# Nanobody substitutions at the interface with a Spo0A C-terminal domain-containing protein

The target was the sporulation initiation factor Spo0A C-terminal domain-containing protein.

Target sequence: MSMMSIYQKIAEAHGVSAEEVKKDMQAAIDHAYKSKHKSGIEKAYLNSVPRKGEIPTPEEFIVYAVRQMKKDS

Starting nanobody sequence: EVQLVESGGGVVQPGGSLRLSCVASRIDISNDVMAWYRQTPGNQRDWLATILFNVVPMYADSVKGRFTVSRDNAKNTVYLQMNSLRPEDTALYYCRDVLRDYWGQGTLVTVSS

Co-folded model of the target and the binder:
Amino acid sequence: MSMMSIYQKIAEAHGVSAEEVKKDMQAAIDHAYKSKHKSGIEKAYLNSVPRKGEIPTPEEFIVYAVRQMKKDS
Amino acid sequence: EVQLVESGGGVVQPGGSLRLSCVASRIDISNDVMAWYRQTPGNQRDWLATILFNVVPMYADSVKGRFTVSRDNAKNTVYLQMNSLRPEDTALYYCRDVLRDYWGQGTLVTVSS
Repeated sequence: MSMMSIYQKIAEAHGVSAEEVKKDMQAAIDHAYKSKHKSGIEKAYLNSVPRKGEIPTPEEFIVYAVRQMKKDS
Repeated sequence: EVQLVESGGGVVQPGGSLRLSCVASRIDISNDVMAWYRQTPGNQRDWLATILFNVVPMYADSVKGRFTVSRDNAKNTVYLQMNSLRPEDTALYYCRDVLRDYWGQGTLVTVSS
């Protein structure tokens, strides 16, 4: 399952473009990372997400999140 | 203080459907990572579905096509729609706030003839 396929399915359901879905996802990630009142546990999770920049891309976040969900089982 | 409360569990025949709800109190989950898990006795919790930041749904292979995760931000609630239920879906179903590591108490789903 590719990231573009995920974005395209969501975009179809909401009558928007895949680029708009990607933009909305990035905005939500940005908001989570820029929040000033994170718990210690929340900070630890967010700091652990591998990324090239200061804030992860949607792909970077999703890859990490899926890996963690399967390991936390 | 912070609570996730699951509901909607019950007894259903194979092939049936149920919708689970997870209501959050004392935290806003609208910009969060929310997930559903299930657990049978003697086993670890199995990940089923996640909705990332109220935008991107993701599913374990075992439930893909049968289960749908969704949310209602106005009600601070996440749902799990379960269709085509099988006896192996019998389990205690948990809601989790992944970023904050909160868990609900669980709601029991029994699929039996």

All structures and binding changes described here were predicted by computation, not observed in experiments.

## The three CDR loops against the target helices

The first design combined T50R and L52I in CDR2 of the starting nanobody, where T50 rested against target M69 and L52 against target M25 and I62. Predicted affinity fell, and the starting sequence remained the current lead. The variant could not be placed reliably. A long, charged arginine may have suited the methionine poorly, but its effect could not be separated from that of the isoleucine.

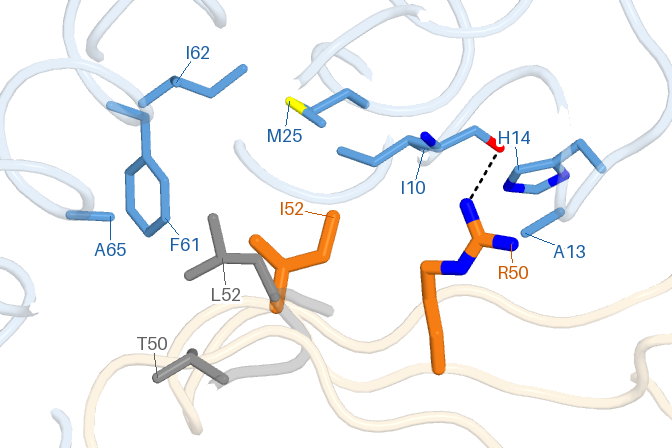
T50R and L52I near target I10, M25, F61 and I62, with old side chains in gray, new ones in orange and target residues in blue. Only one of the repeated predictions is pictured each time, with dashes for its possible hydrogen bonds; the text follows the consensus of the predictions, so the two can differ.

V55N replaced a CDR2 valine that only grazed target I10, V21 and M25. This design came out behind in the prediction and was not kept. Its binding geometry was uncertain, although a polar amide was plausibly a poor partner for these nonpolar side chains.

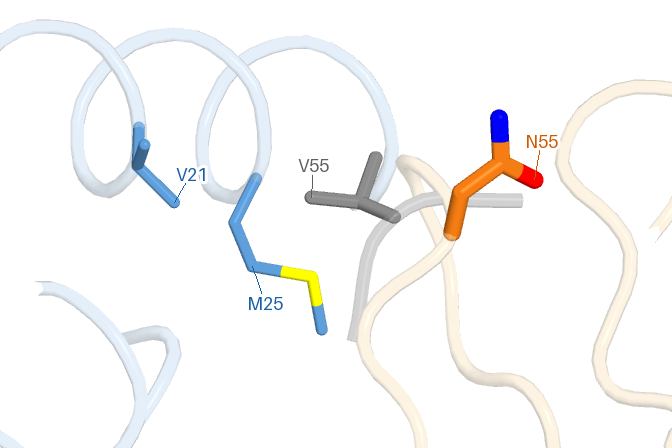
V55N, laid onto the earlier design's pose, beside target V21 and M25.

In CDR3, L99P exchanged a leucine that lay against target Y45 and L46. Computed binding went down, so leucine stayed. No dependable complex emerged; proline has less reach and restricts the backbone, and either property could have disturbed the fit.

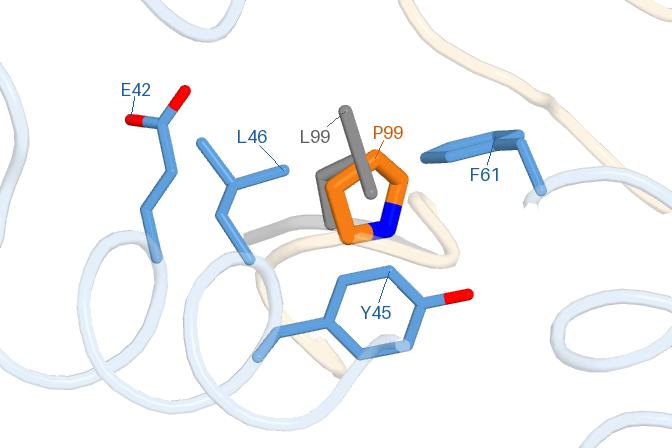
L99P with target E42, Y45, L46 and F61.

The next design paired N31R in CDR1 with L52N in CDR2. Binder N31 had touched and hydrogen-bonded to target H31, while L52 had covered target M25 and I62. The modelled interaction got weaker, and both substitutions were dropped. With no trustworthy structure, the cause could have been a lost hydrogen bond, an amide on a hydrophobic surface, or both.

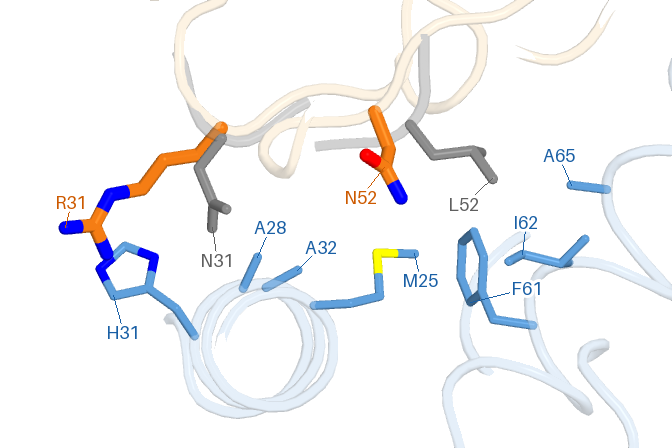
N31R and L52N, laid onto the earlier design's pose, near target M25, H31, F61 and I62.

L99V put a smaller hydrophobic residue in place of the CDR3 leucine that contacted target Y45 and L46. Predicted affinity fell, leaving the current lead unchanged. The new contacts could not be assigned with confidence. Valine is shorter and branches nearer the backbone, which suggested that shape mattered here as well as hydrophobicity.

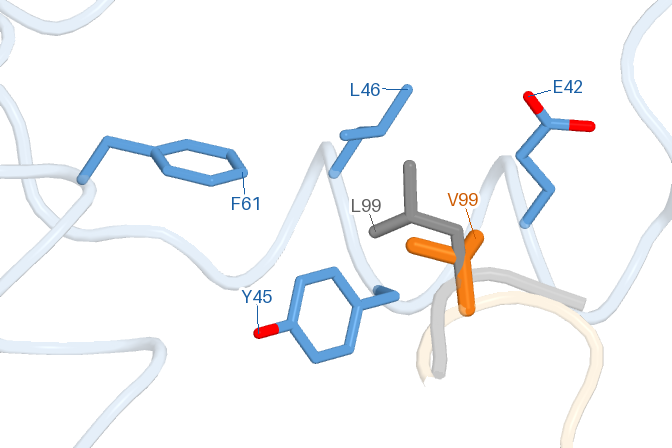
L99V beside target E42, Y45, L46 and F61.

One position earlier, V98G removed a side chain that met target Y45 and M69. The design came out behind the current lead in the prediction and was set aside. Its position on the target was unresolved, but glycine may have left a gap or made CDR3 too flexible.

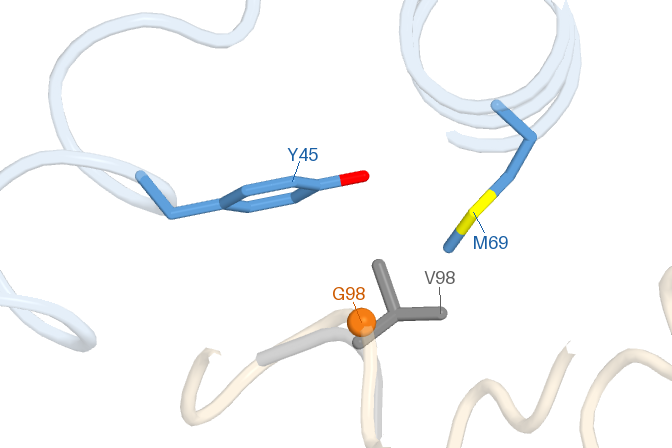
V98G with target Y45 and M69.

## The surfaces around target M25, Y45 and H31

V55I in CDR2 was introduced together with R100K in CDR3. The valine had lain at the limit of contact with target I10, V21 and M25, and the arginine had formed a salt bridge with target E42. Computed binding went up sharply, and this design became the current lead. Binder I55 now pressed against target D24 and M25, while K100 kept the salt bridge and also lay along E42. The extra carbon of isoleucine plausibly closed a gap, although this design alone could not divide the credit.

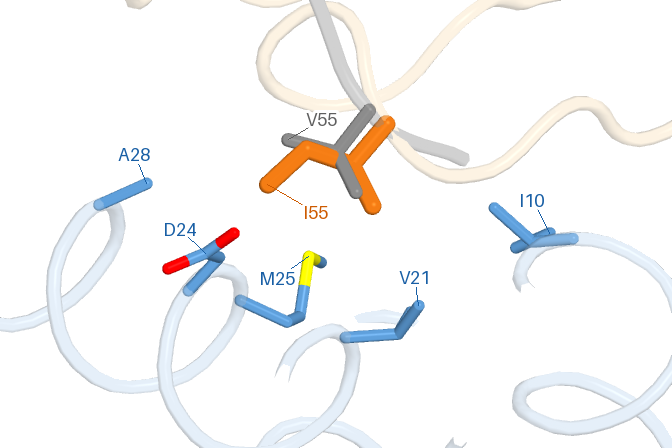
V55I among target I10, V21, D24, M25 and A28.

On that background, V98T swapped a methyl group for a hydroxyl in the CDR3 valine touching target Y45 and M69. The modelled interaction weakened, and valine was retained. Threonine still met Y45 but no longer M69, and binder L99 lost a contact with target E42. The hydroxyl may have shifted the way the loop sat.

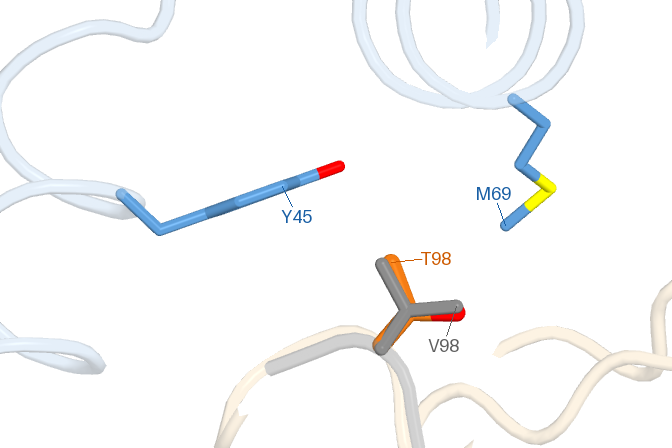
V98T beside target Y45 and M69.

N31G removed the side chain of the CDR1 asparagine, which in the current lead contacted target A28 and H31 and hydrogen-bonded to the A28 backbone. Predicted affinity fell steeply, and the substitution was discarded. No reliable pose was obtained. Glycine offers no side-chain hydrogen bond and little packing surface, so CDR1 probably lost an anchor.

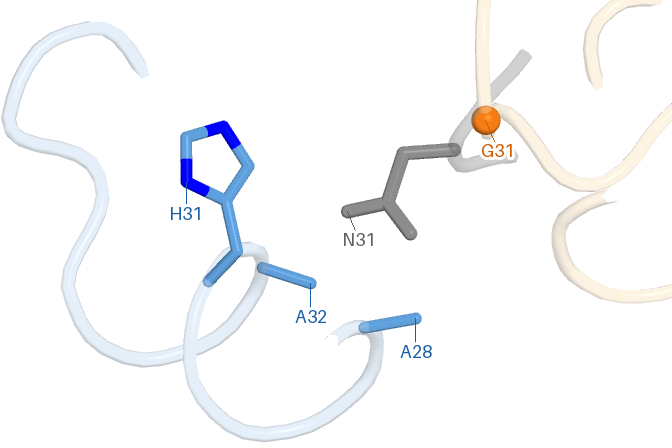
N31G with target A28, H31 and A32.

## CDR2 and the neighbouring framework

N54G altered a CDR2 residue that had no consistent contact with the target. The design came out ahead in the prediction, and G54 joined I55 and K100 in the current lead. Glycine made no steady contact either, while binder Q44, W47 and M58 lost contact with target S73, K70 and I62, respectively. The contacts therefore did not explain the gain. Glycine can adopt unusual backbone angles and may have eased the turn between binder F53 and I55.

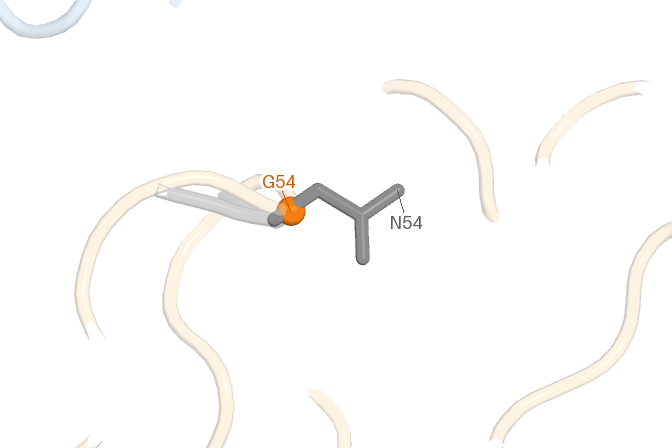
N54G, with no target residue close enough to be drawn.

I55S in CDR2 was then combined with D101E in CDR3. The isoleucine had rested on target D24 and M25, whereas the aspartate had only brushed target I41. Computed binding went down by a wide margin, and neither substitution was carried forward. The complex could not be modelled confidently. Loss of nonpolar bulk at position 55 would agree with the V55N result, but a contribution from D101E could not be excluded.

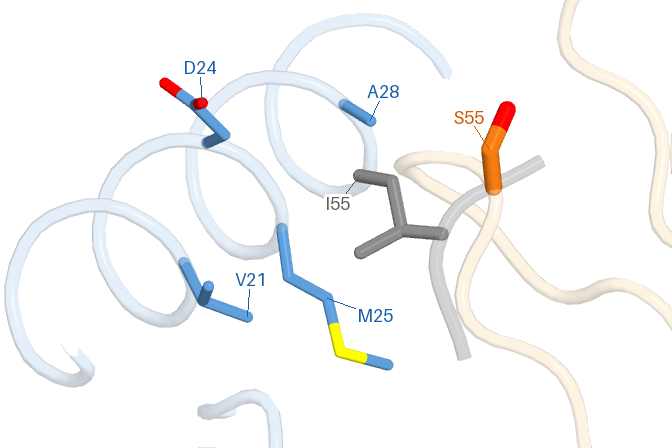
I55S near target V21, D24, M25 and A28.

At the base of CDR2, T50A trimmed the threonine lying against target M69. Predicted affinity rose, making this design the current lead. Alanine kept the M69 contact, and the framework engaged further: binder Y37 hydrogen-bonded to the M69 backbone, Q44 regained target S73, and W47 reached target V66. Binder K100, meanwhile, no longer packed against target E42. The smaller side chain may have let the target's C-terminal helix settle closer to the framework.

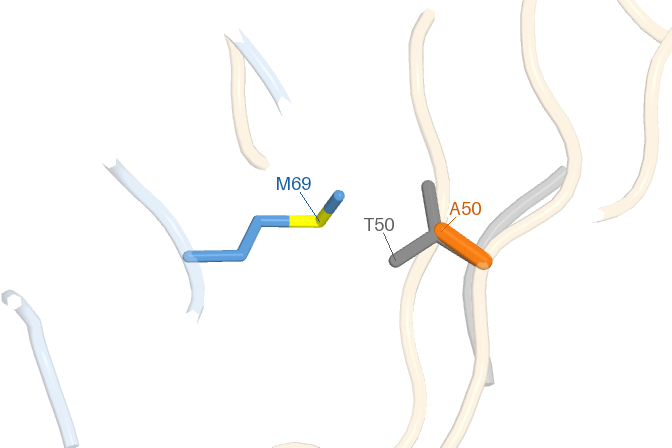
T50A beside target M69.

## CDR3 and target Y45

L99Y placed an aromatic ring in CDR3, where the leucine now packed only against target Y45. The modelled interaction became much weaker, and the current lead stood. Tyrosine touched target E42, Y45 and F61, and binder K100 regained its packing on E42, but binder F53 lost target A32 and M58 lost target I6. Accommodating the ring may have pulled CDR2 out of place, so that more contact locally meant a poorer fit overall.

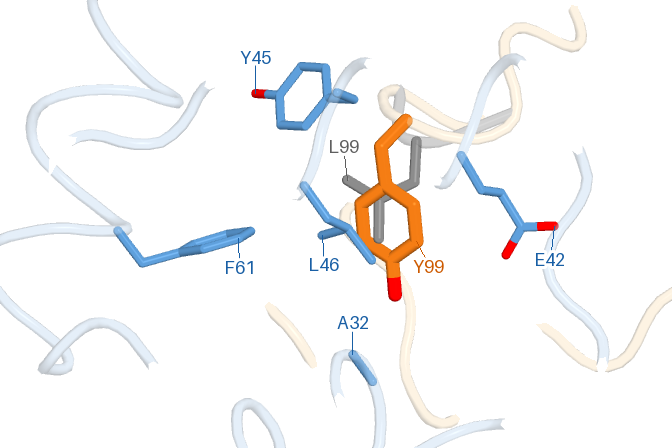
L99Y among target A32, E42, Y45, L46 and F61.

L99R put a positive charge in place of the same leucine on target Y45. This design came out far behind in the prediction and was not adopted. Arginine formed a salt bridge with target E42 and lay against Y45 and F61, while binder F53 gained target I62 and K100 gained packing on E42. However, binder N31 lost its hydrogen bond to target H31, and L52 left target M25 and F61. As with tyrosine, the larger residue appeared to gain its contacts at the expense of other loops.

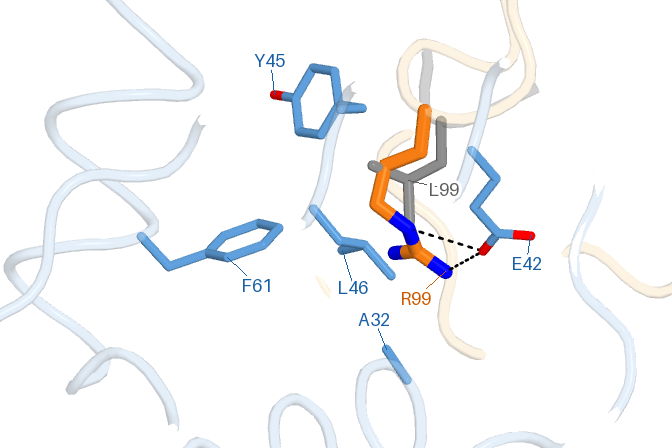
L99R with target A32, E42, Y45, L46 and F61.

V98N introduced an amide where the CDR3 valine touched target Y45 and M69. Computed binding was essentially unchanged, and the current lead kept valine. Asparagine contacted M69 alone, binder K100 gained packing on target E42, and binder Y37 lost its hydrogen bond to the M69 backbone. Taken with glycine and threonine, this suggested that reaching M69 mattered more at position 98 than being hydrophobic.

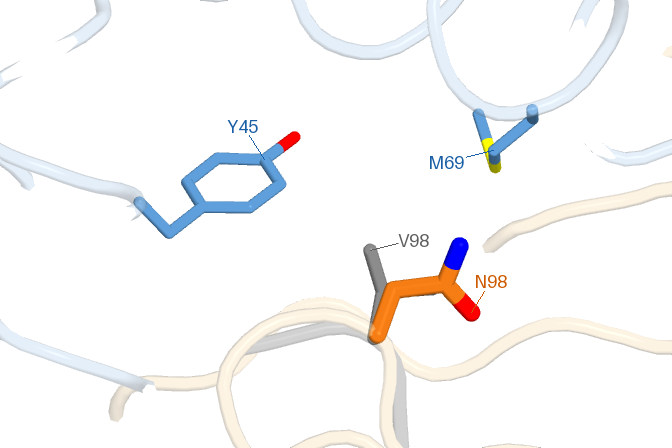
V98N near target Y45 and M69.

## The flanks at target H31, I10 and E42

N31P replaced the CDR1 asparagine, which at this stage hydrogen-bonded to target H31 and rested against H31 and A32. Predicted affinity fell greatly, so asparagine was kept. Proline merely skimmed target E42 and Y45. Binder V98 gained target Q68 and L99 gained target F61 and Y64, while framework W47 lost target V66, K70 and its backbone hydrogen bond to S73. Such widespread changes suggested that the whole nanobody had shifted once its CDR1 anchor was gone.

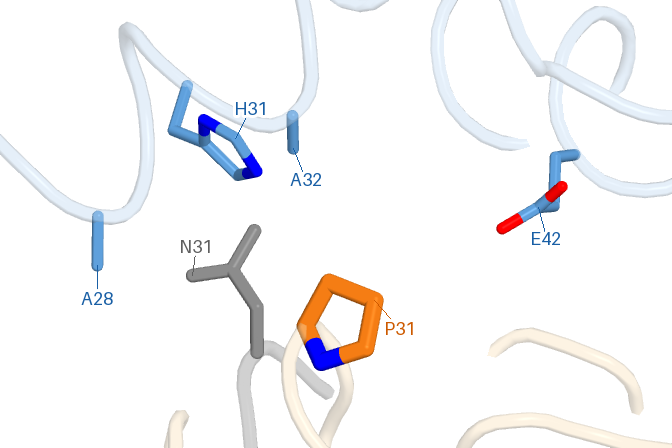
N31P with target A28, H31, A32 and E42.

I55W and V56Y brought adjacent aromatic residues into CDR2. Binder I55 had contacted target D24 and M25, and V56 had contacted target I10, M25 and I62. Computed binding went down substantially, and the pair was rejected. Tryptophan retained only M25, while tyrosine kept the valine's partners and added target I6. Binder K100 gained packing on target E42, but Q44, P57 and M58 lost target S73, I10 and I6, respectively. One or both rings may have crowded their neighbours away from the surface.

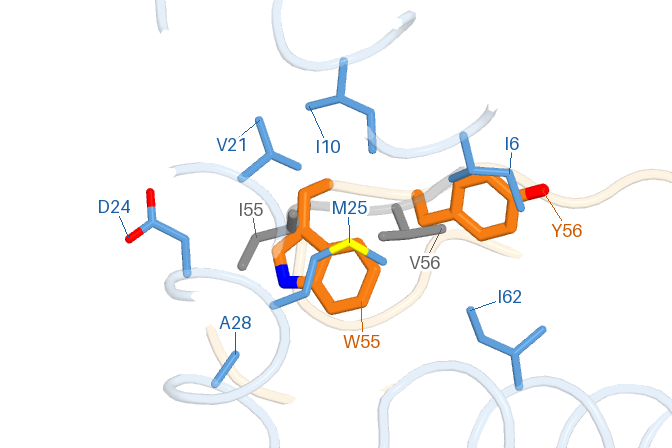
I55W and V56Y near target I6, I10, D24, M25 and I62.

K100R restored the original arginine in CDR3, where lysine now made only glancing contact with target I41 and E42. The modelled interaction stayed about as strong, and lysine remained in the current lead. Arginine lay against E42 and formed a salt bridge with it, perhaps to little net effect because water competes for exposed charges. This reversal also pointed to V55I as the likelier source of the earlier joint gain, although the background had since changed.

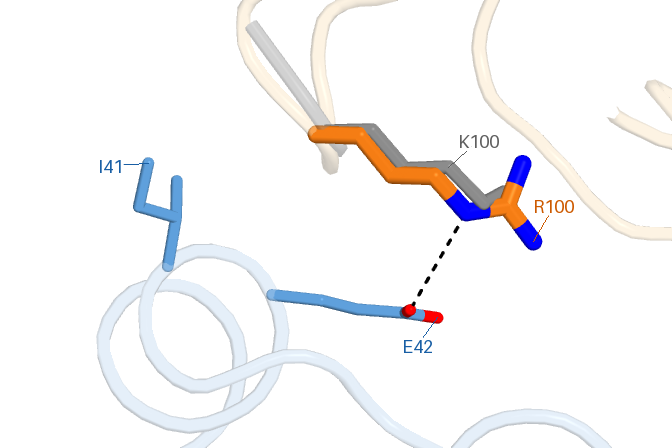
K100R beside target I41 and E42.

L99P was applied to the current lead, replacing the CDR3 leucine that rested on target Y45. Predicted affinity fell, as it had in the starting nanobody, and leucine was retained. Proline still touched Y45 and binder K100 gained packing on target E42, but binder F53 lost target A32 and M58 lost target I6. The same losses had accompanied tyrosine, suggesting that the shape of residue 99 influenced how CDR2 was seated.

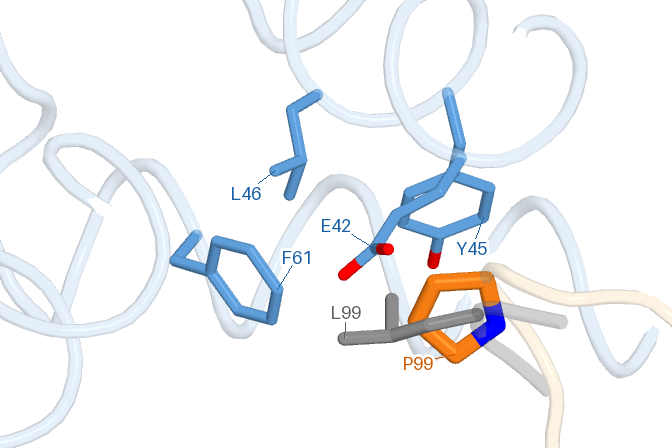
L99P near target E42, Y45, L46 and F61.

## The interface as a whole

The best design overall carried T50A, N54G, V55I and R100K. It came out far ahead of the starting nanobody in the prediction, and its interface was modelled with confidence.

Final nanobody sequence: EVQLVESGGGVVQPGGSLRLSCVASRIDISNDVMAWYRQTPGNQRDWLAAILFGIVPMYADSVKGRFTVSRDNAKNTVYLQMNSLRPEDTALYYCRDVLKDYWGQGTLVTVSS

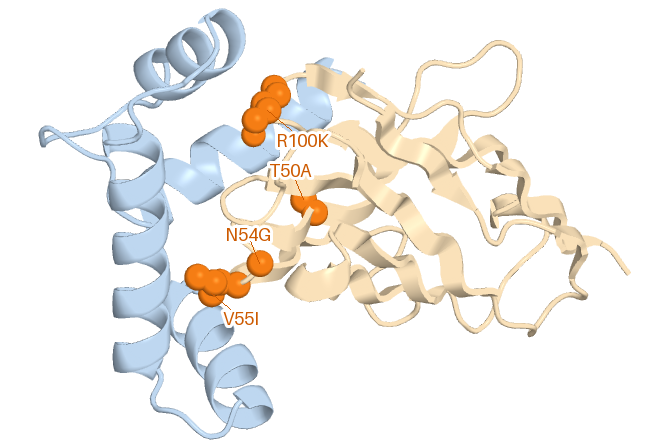
The whole final complex, with the target in pale blue, the binder in pale orange and the side chains that differ from the start as orange spheres.

The predictions favored a closely fitted hydrophobic CDR2. Binder L52, F53, I55, V56, P57 and M58 covered a largely nonpolar target surface that included I6, I10, M25, F61, I62 and V66, with binder V33 also meeting F61. Isoleucine was the preferred residue among those tried at position 55, alongside glycine at 54 and alanine at 50. Framework Y37, Q44, R45 and W47 held the target's C-terminal stretch, and binder R96 formed a salt bridge with target D72, although these positions were never varied.

In the other loops, the predictions favored asparagine at position 31, able to hydrogen-bond near target H31, and leucine at position 99 against target Y45. Position 98 accepted valine or asparagine, both of which reached target M69, and position 100 accepted either lysine or arginine.

Computed binding went down with glycine or proline at binder position 31, asparagine at 55, glycine or threonine at 98, and every replacement tried at 99. Arginine at 31 or 50, isoleucine or asparagine at 52, serine or tryptophan at 55, tyrosine at 56 and glutamate at 101 appeared only in disfavored pairs, so their individual effects remained unknown. Overall, the predictions favored small adjustments of fit in CDR2 over large side chains that made new contacts while displacing existing ones.